# Antibody side chains on the surface of a Pseudomonas YdhG-like protein

The surface covered by this antibody Fv was a patchwork of loops, strands and helices on a YdhG-like domain-containing protein from Pseudomonas. It offered hydrophobic side chains, charges of both signs and exposed backbone. All structures and outcomes here were computed rather than measured, so every statement about binding is a prediction from a modelled interface.

Target sequence: MITDARDAAKYVEYYSSIESPQVREAFCMLVGAISATKNYDCSPWTLGGLERSIGIFSASDGSCPFSFVSNHNWLLFYFRLPSFKTEHHSLKALSVEFGEVNEKPDGERTIKLRSVDDVRRLLRIINIF

Starting Fv: VH: EVQLVESGGGLVKPGGSLKLSCAASGFTFSKYLMSWVRQTPEKRLELVAHITASGSRTYYPDTVKGRFTISRDNAKNTLYLQMSSLKSEDTAMYYCTRDYEHLGVYEYWGQGTTLTVSS VL: DIVMTQSHKFMSTSVGDRVSITCKASQDILKFVAWYQQRPGQSPKLLIYSASLRYTGVPDRFTGSGSGTDFTFTISSVQAEDLAVYYCQQAFSLPLTFGGGTKLEIK

The predicted pose of the binder on its target:
């Protein structure tokens, strides 16, 4: 949960870039839930040219199994390659829960989160507690 | 241009201590998981330590746990390896490495610095 | 610890040949394998990660395949500059471990 002072400013910047009030609430719930667990750490992450990106880092090995990008009207949530070590969900199962699921050429998957309900479903599916 | 430059290697007697440094430039050092990987005279590669981007968590294999300490100074863009209770089997080339997108693979390696532990 | 075994320490080939180097994991590691090249006097270089994904700037002649426990690294048409030792590495669990290396010699 240690936050660099530069990280705090980035969280405010990313939150402020969101236009939808429902997505702003979702942002706060997701960051809060991850920050409350001992299994993962959140940090702003601009590696690889991604704008408004937050990494979700494994406390056990320092890998980054998940990340998300704040957009005006959704959070784009990534199942990054390390997530497949422990969190295996079929494309079909994710599509049932979230509708739009995109699979990248490298095997990463993304979903859009538009509400706190979307975040609650996500938190139930991934093993962060 | 990403650069990783190790220093501090040398000749040490068994039981001795030595501290390695790695100067990083050309990237935002504080955002990357960093590791020390050594190459023995037999050309085997071994992870000796890793440290998370913030420095909050470290890992050591059993072969060096309790004897080696990895640390970082994100303000100075420098990675360290403090080694103590050195043994002849610690003789190796020590590389500073940068993890690729937190995938557990090493995309950048320095030139290495040599540690020799000999009577 | 997960043991990565490269059964051939040495392989001899000619420019233009296709060569494959194998690596076996002591347990199922899905696709979490990387391949490195180390030329004489140089540091290792990442070529392949996640079993089959090419790192930025790596020529198309270098490919990787496999999943589970059996992994293969292939050079489709060997070049003179491919004289090196090739290492596999599992990225599945700590400690991250390397194979013993396969030295490719060019005739």

Binder residues carry H: for the heavy chain or L: for the light chain, and target residues have no prefix. Numbering is sequential along each chain and follows no antibody scheme.

## The heavy chain around Gly62 and Ser63

Following H:His102Phe and L:Leu94Phe in the first trial, the binder was predicted to hold the target more tightly than the starting design. In CDR-H3, H:His102 had rested against Trp45, Phe57, Ser63 and Cys64 and hydrogen-bonded to the Gly62 and Cys64 backbone. Phenylalanine gave up the Gly62 bond but kept the packing and reached Leu47. In CDR-L3, L:Phe94 lost the leucine's hold on Asp61.

Nearby, H:His50 and H:Tyr59 gained hydrogen bonds to target backbone, while H:Arg57 lost one. Neither edit could be credited alone, and both entered the running best.

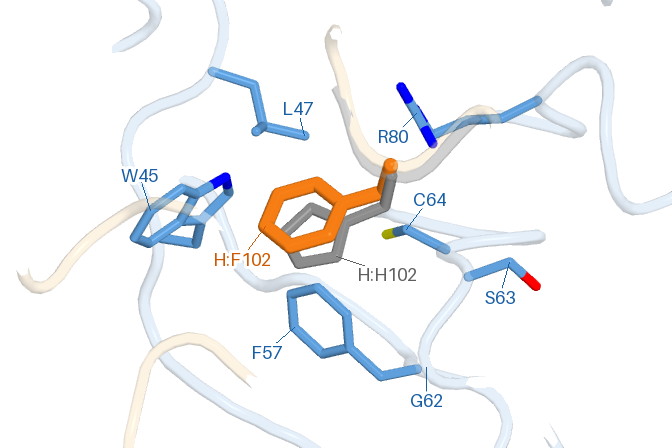
H:His102Phe near Trp45, Leu47, Phe57 and Cys64, with the old side chain gray, the new one orange and target residues blue. Each close-up shows one of several predicted models, with close polar atoms joined by dashes; the text follows the consensus of the predictions, so the two can differ.

H:Leu33Tyr, in CDR-H1, appeared to impair predicted binding severely. The leucine had lain against Gly62, where the lack of a side chain allows a close approach. A tyrosine ring may have been too large there, but the variant could not be placed reliably on the target, so its contacts remained unknown.

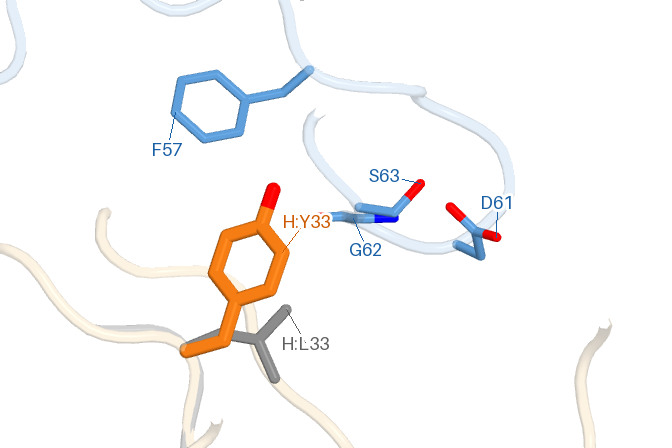
H:Leu33Tyr laid onto the earlier design's pose, beside Phe57, Asp61, Gly62 and Ser63.

When the binder took on H:Gly104Leu, its modelled engagement with the target was enhanced. This CDR-H3 glycine had made no lasting contact, whereas leucine settled against Asp61 and Ser63, probably filling empty space beside that loop. Elsewhere, L:Phe32 picked up Phe84 and H:Lys31 let go of Trp45. The edit was carried forward.

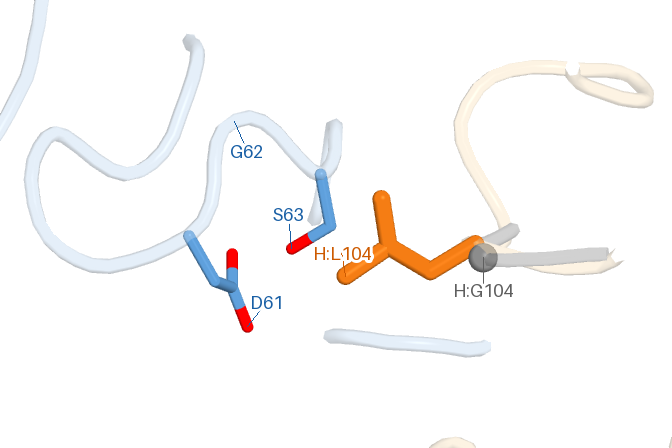
H:Gly104Leu beside Asp61, Gly62 and Ser63.

## The Asp106 edge and the Ala59 loop

Computed for L:Leu53Arg: much weaker binding. Both side chains at this CDR-L2 position leaned on Asp106, but arginine formed no salt bridge despite its opposite charge. Contacts from H:Leu103 to Leu81 and from L:Phe32 to Phe84 also disappeared. Partly burying a charge without pairing it may have been costly, and leucine stayed.

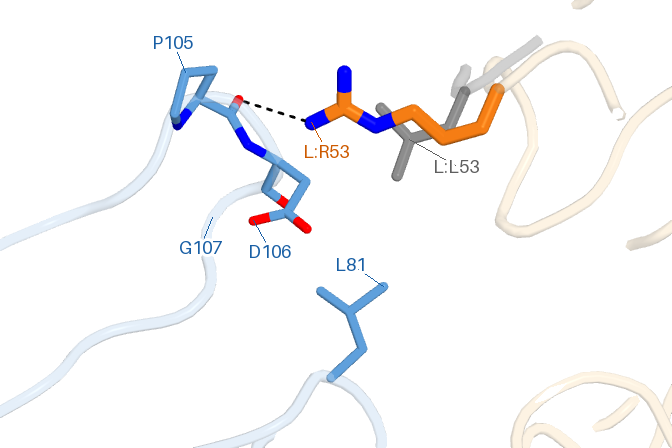
L:Leu53Arg with Leu81, Pro105, Asp106 and Gly107.

With H:Lys31Leu and H:Tyr59Pro, predicted affinity fell. H:Lys31 in CDR-H1 had only grazed Thr46 and Leu47, and leucine there found Trp45. In CDR-H2, H:Tyr59 had stretched along Ala59 through Gly62, hydrogen-bonding to the backbone at both ends. Proline kept none of this, which seemed the likelier cause, although the pairing left that open.

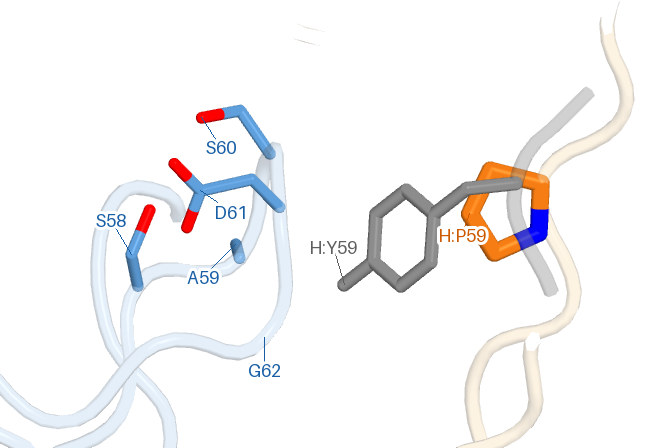
H:Tyr59Pro along the target segment from Ser58 to Gly62.

After H:His50Gln and L:Ser50Arg, the binder was expected to bind less tightly. Glutamine in CDR-H2 preserved the hydrogen bond to the Asp61 backbone, and arginine in CDR-L2 pressed against Leu81, which serine had only brushed. These contacts did not explain the decline, and neither edit was kept.

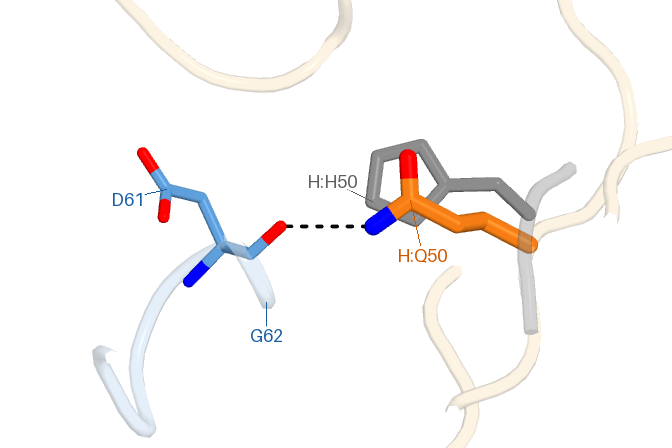
H:His50Gln next to Asp61 and Gly62.

H:Tyr59Lys with L:Phe94Thr appeared to have little effect on predicted binding. Lysine lost the ring's broad packing but made its own hydrogen bond to the Ser60 backbone, which perhaps compensated. L:Thr94 skimmed Asp61 just as phenylalanine had. The running best was unchanged.

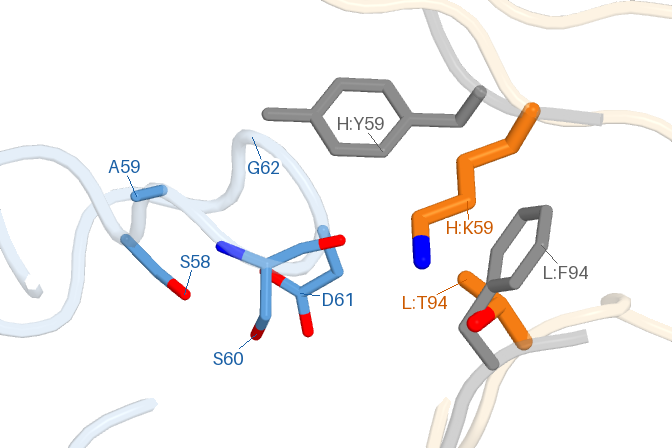
H:Tyr59Lys and L:Phe94Thr around Ala59, Ser60, Asp61 and Gly62.

Once the binder took on L:Leu53Lys and L:Phe92Tyr, its modelled engagement was badly impaired. Tyrosine in CDR-L3 retained both the packing and the main-chain hydrogen bond to Lys85. L:Lys53 met Asp106 without a salt bridge, as arginine had, and the same Leu81 and Phe84 contacts vanished. That resemblance suggested, without proving, that the new charge was responsible. Although H:Lys31 gained a salt bridge to Asp7, the pair was dropped.

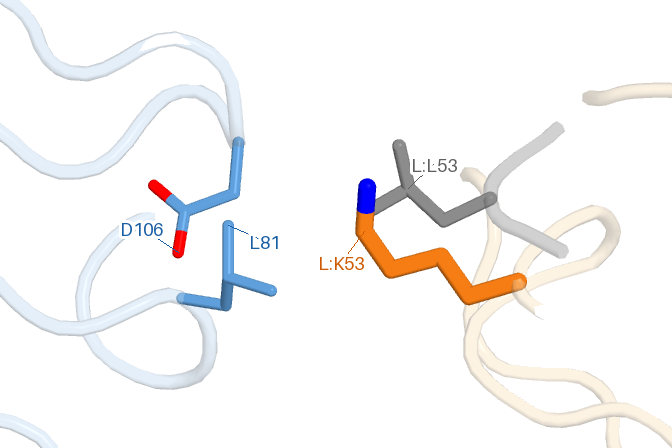
L:Leu53Lys near Leu81 and Asp106.

The computed result for H:Tyr59Phe was weaker binding. Removing just the hydroxyl eliminated the hydrogen bonds to Ala59 and Gly62, and the ring no longer held steady against the loop. The hydroxyl therefore seemed to anchor the whole side chain, and tyrosine remained.

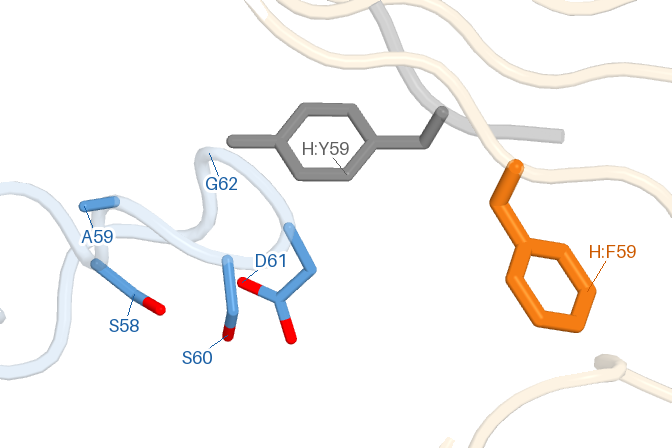
H:Tyr59Phe beside Ala59, Ser60, Asp61 and Gly62.

## CDR-H3 along Asp61 to Cys64

For the binder carrying H:Phe102Leu and L:Leu30Val, predicted affinity dropped sharply. H:Leu102 kept the main-chain hydrogen bond with Cys64 and most of the packing, losing Ser63. L:Val30 in CDR-L1 still glanced off Phe84 and Lys85 but no longer reached His88. Such small changes did not account for so large a loss or show which edit caused it. Both were discarded.

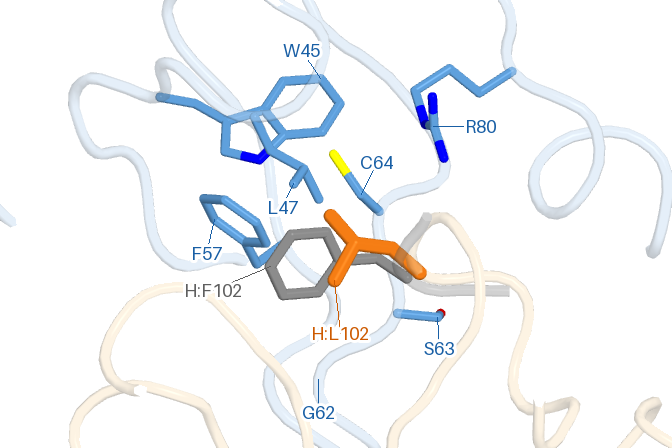
H:Phe102Leu among Trp45, Leu47, Phe57, Ser63 and Cys64.

Following H:Phe102Gly, the binder was predicted to bind more tightly. All the ring's packing disappeared, leaving only the main-chain bond with Cys64. Meanwhile, H:Glu101 came to rest on Leu47 and H:Lys31 formed a salt bridge with Asp7. Glycine's flexibility may have let the loop seat more comfortably, since the residues tried here followed no simple trend in size. This became the running best.

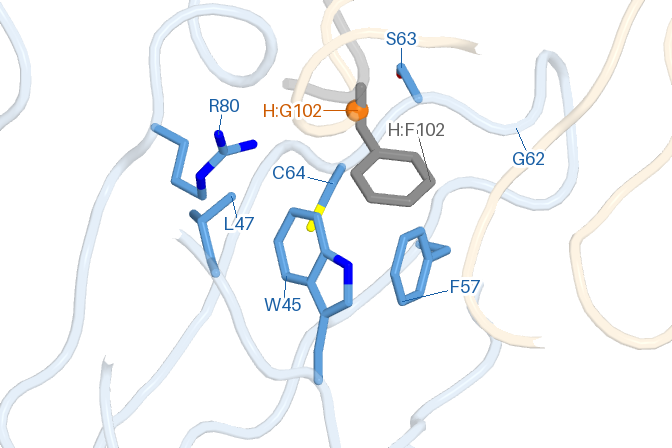
H:Phe102Gly with Trp45, Leu47, Phe57 and Cys64.

H:Val105Ile appeared to leave predicted binding about the same. Neither side chain made sustained contact with the target, so the extra carbon presumably had nothing to engage. Valine was retained.

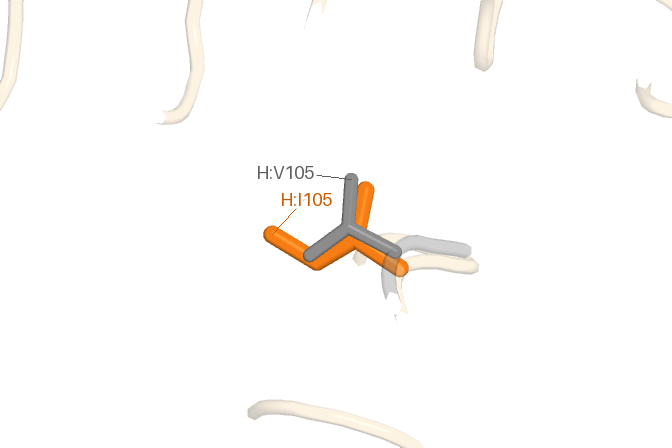
H:Val105Ile, with no target residue near enough to be drawn.

When the binder took on H:Leu104Gly, its modelled engagement was greatly impaired. The reversion removed the packing against Asp61 and Ser63. A new contact from H:Leu33 to Phe57 and a salt bridge from H:Glu101 to Arg80 did not make up for it. Leucine stayed, having been favored with either phenylalanine or glycine at H:102.

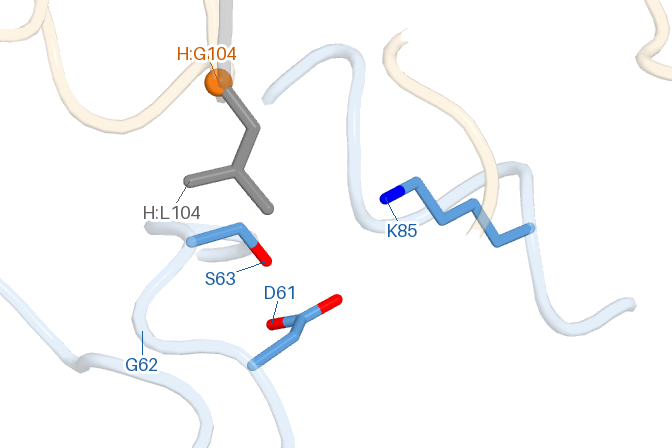
H:Leu104Gly near Asp61, Gly62, Ser63 and Lys85.

## The flanks at Ala59 and Lys85

Computed for H:Tyr59Leu: weaker binding. Leucine touched only Asp61, and its side chain could not hydrogen-bond to the loop. H:Leu33 also lost Gly62, while H:Lys31 exchanged its Asp7 salt bridge for packing on Trp45 and Thr46, close to the like charge of Lys10. The result again suggested that H:59 needed a hydrogen-bond donor, and tyrosine was kept.

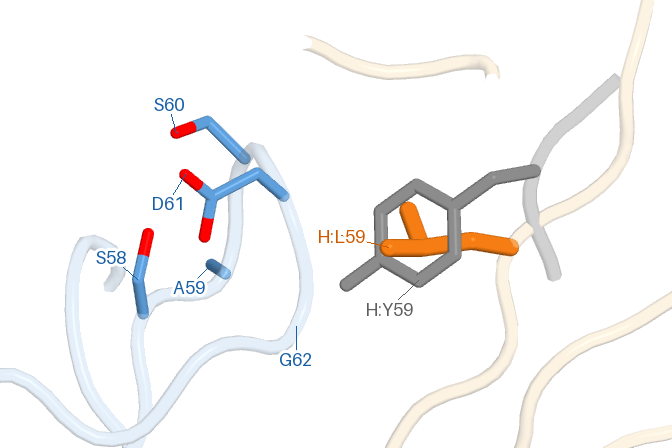
H:Tyr59Leu alongside Ser58 through Gly62.

With L:Phe92Met, predicted affinity held roughly steady. Methionine lay against Lys85 as phenylalanine had and added a hydrogen bond from its own backbone, while H:Ser56 met Thr3 and H:Arg57 packed against Asp41. Either hydrophobic side chain could apparently cover the lysine's aliphatic stem. The edit was not carried forward.

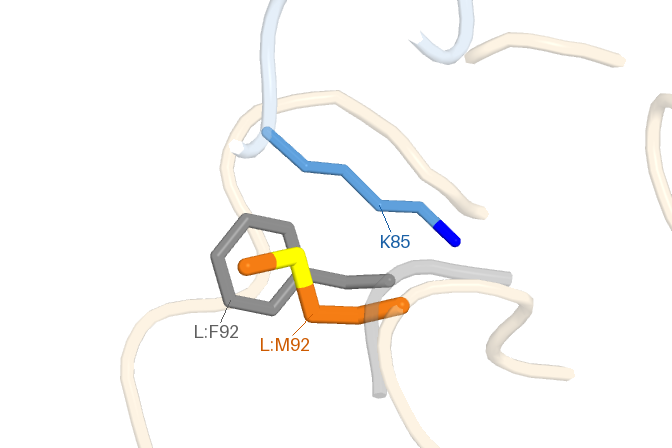
L:Phe92Met beside Lys85.

## The whole interface

The best design overall carried H:His102Gly, H:Gly104Leu and L:Leu94Phe. It was predicted to bind far better than the start, with a confidently modelled interface.

Final Fv: VH: EVQLVESGGGLVKPGGSLKLSCAASGFTFSKYLMSWVRQTPEKRLELVAHITASGSRTYYPDTVKGRFTISRDNAKNTLYLQMSSLKSEDTAMYYCTRDYEGLLVYEYWGQGTTLTVSS VL: DIVMTQSHKFMSTSVGDRVSITCKASQDILKFVAWYQQRPGQSPKLLIYSASLRYTGVPDRFTGSGSGTDFTFTISSVQAEDLAVYYCQQAFSFPLTFGGGTKLEIK

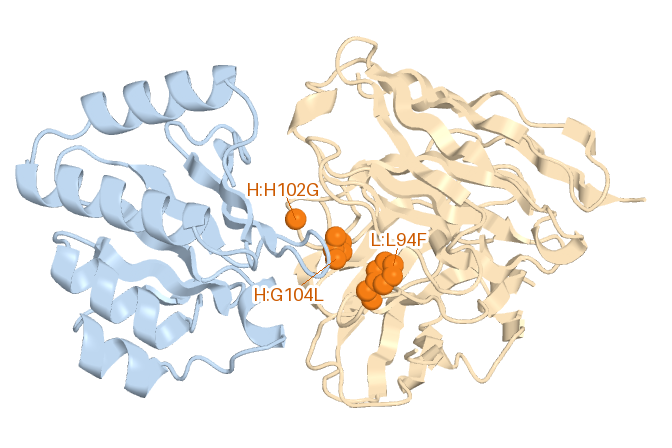
The final complex, with the target pale blue, the binder pale orange and side chains that differ from the start as orange spheres.

The predictions favored a binder that closely followed the target loop from Ala59 to Cys64. That meant leucine at H:104 for packing, glycine at H:102 with its main-chain bond, and a hydrogen-bond donor at H:59, where tyrosine served and lysine was tolerated in a paired edit. H:Leu33 and H:His50 completed this patch. Around it, H:Lys31 and H:Arg57 formed salt bridges with Asp7 and Asp41, while the hydrophobic H:Leu103, L:Phe32 and L:Phe92 covered Leu81, Pro82 and Lys85 between them.

The predictions disfavored tyrosine at H:33, purely nonpolar residues at H:59 and glycine at H:104. They also preferred leucine to a positive charge at L:53, even with Asp106 right beside it.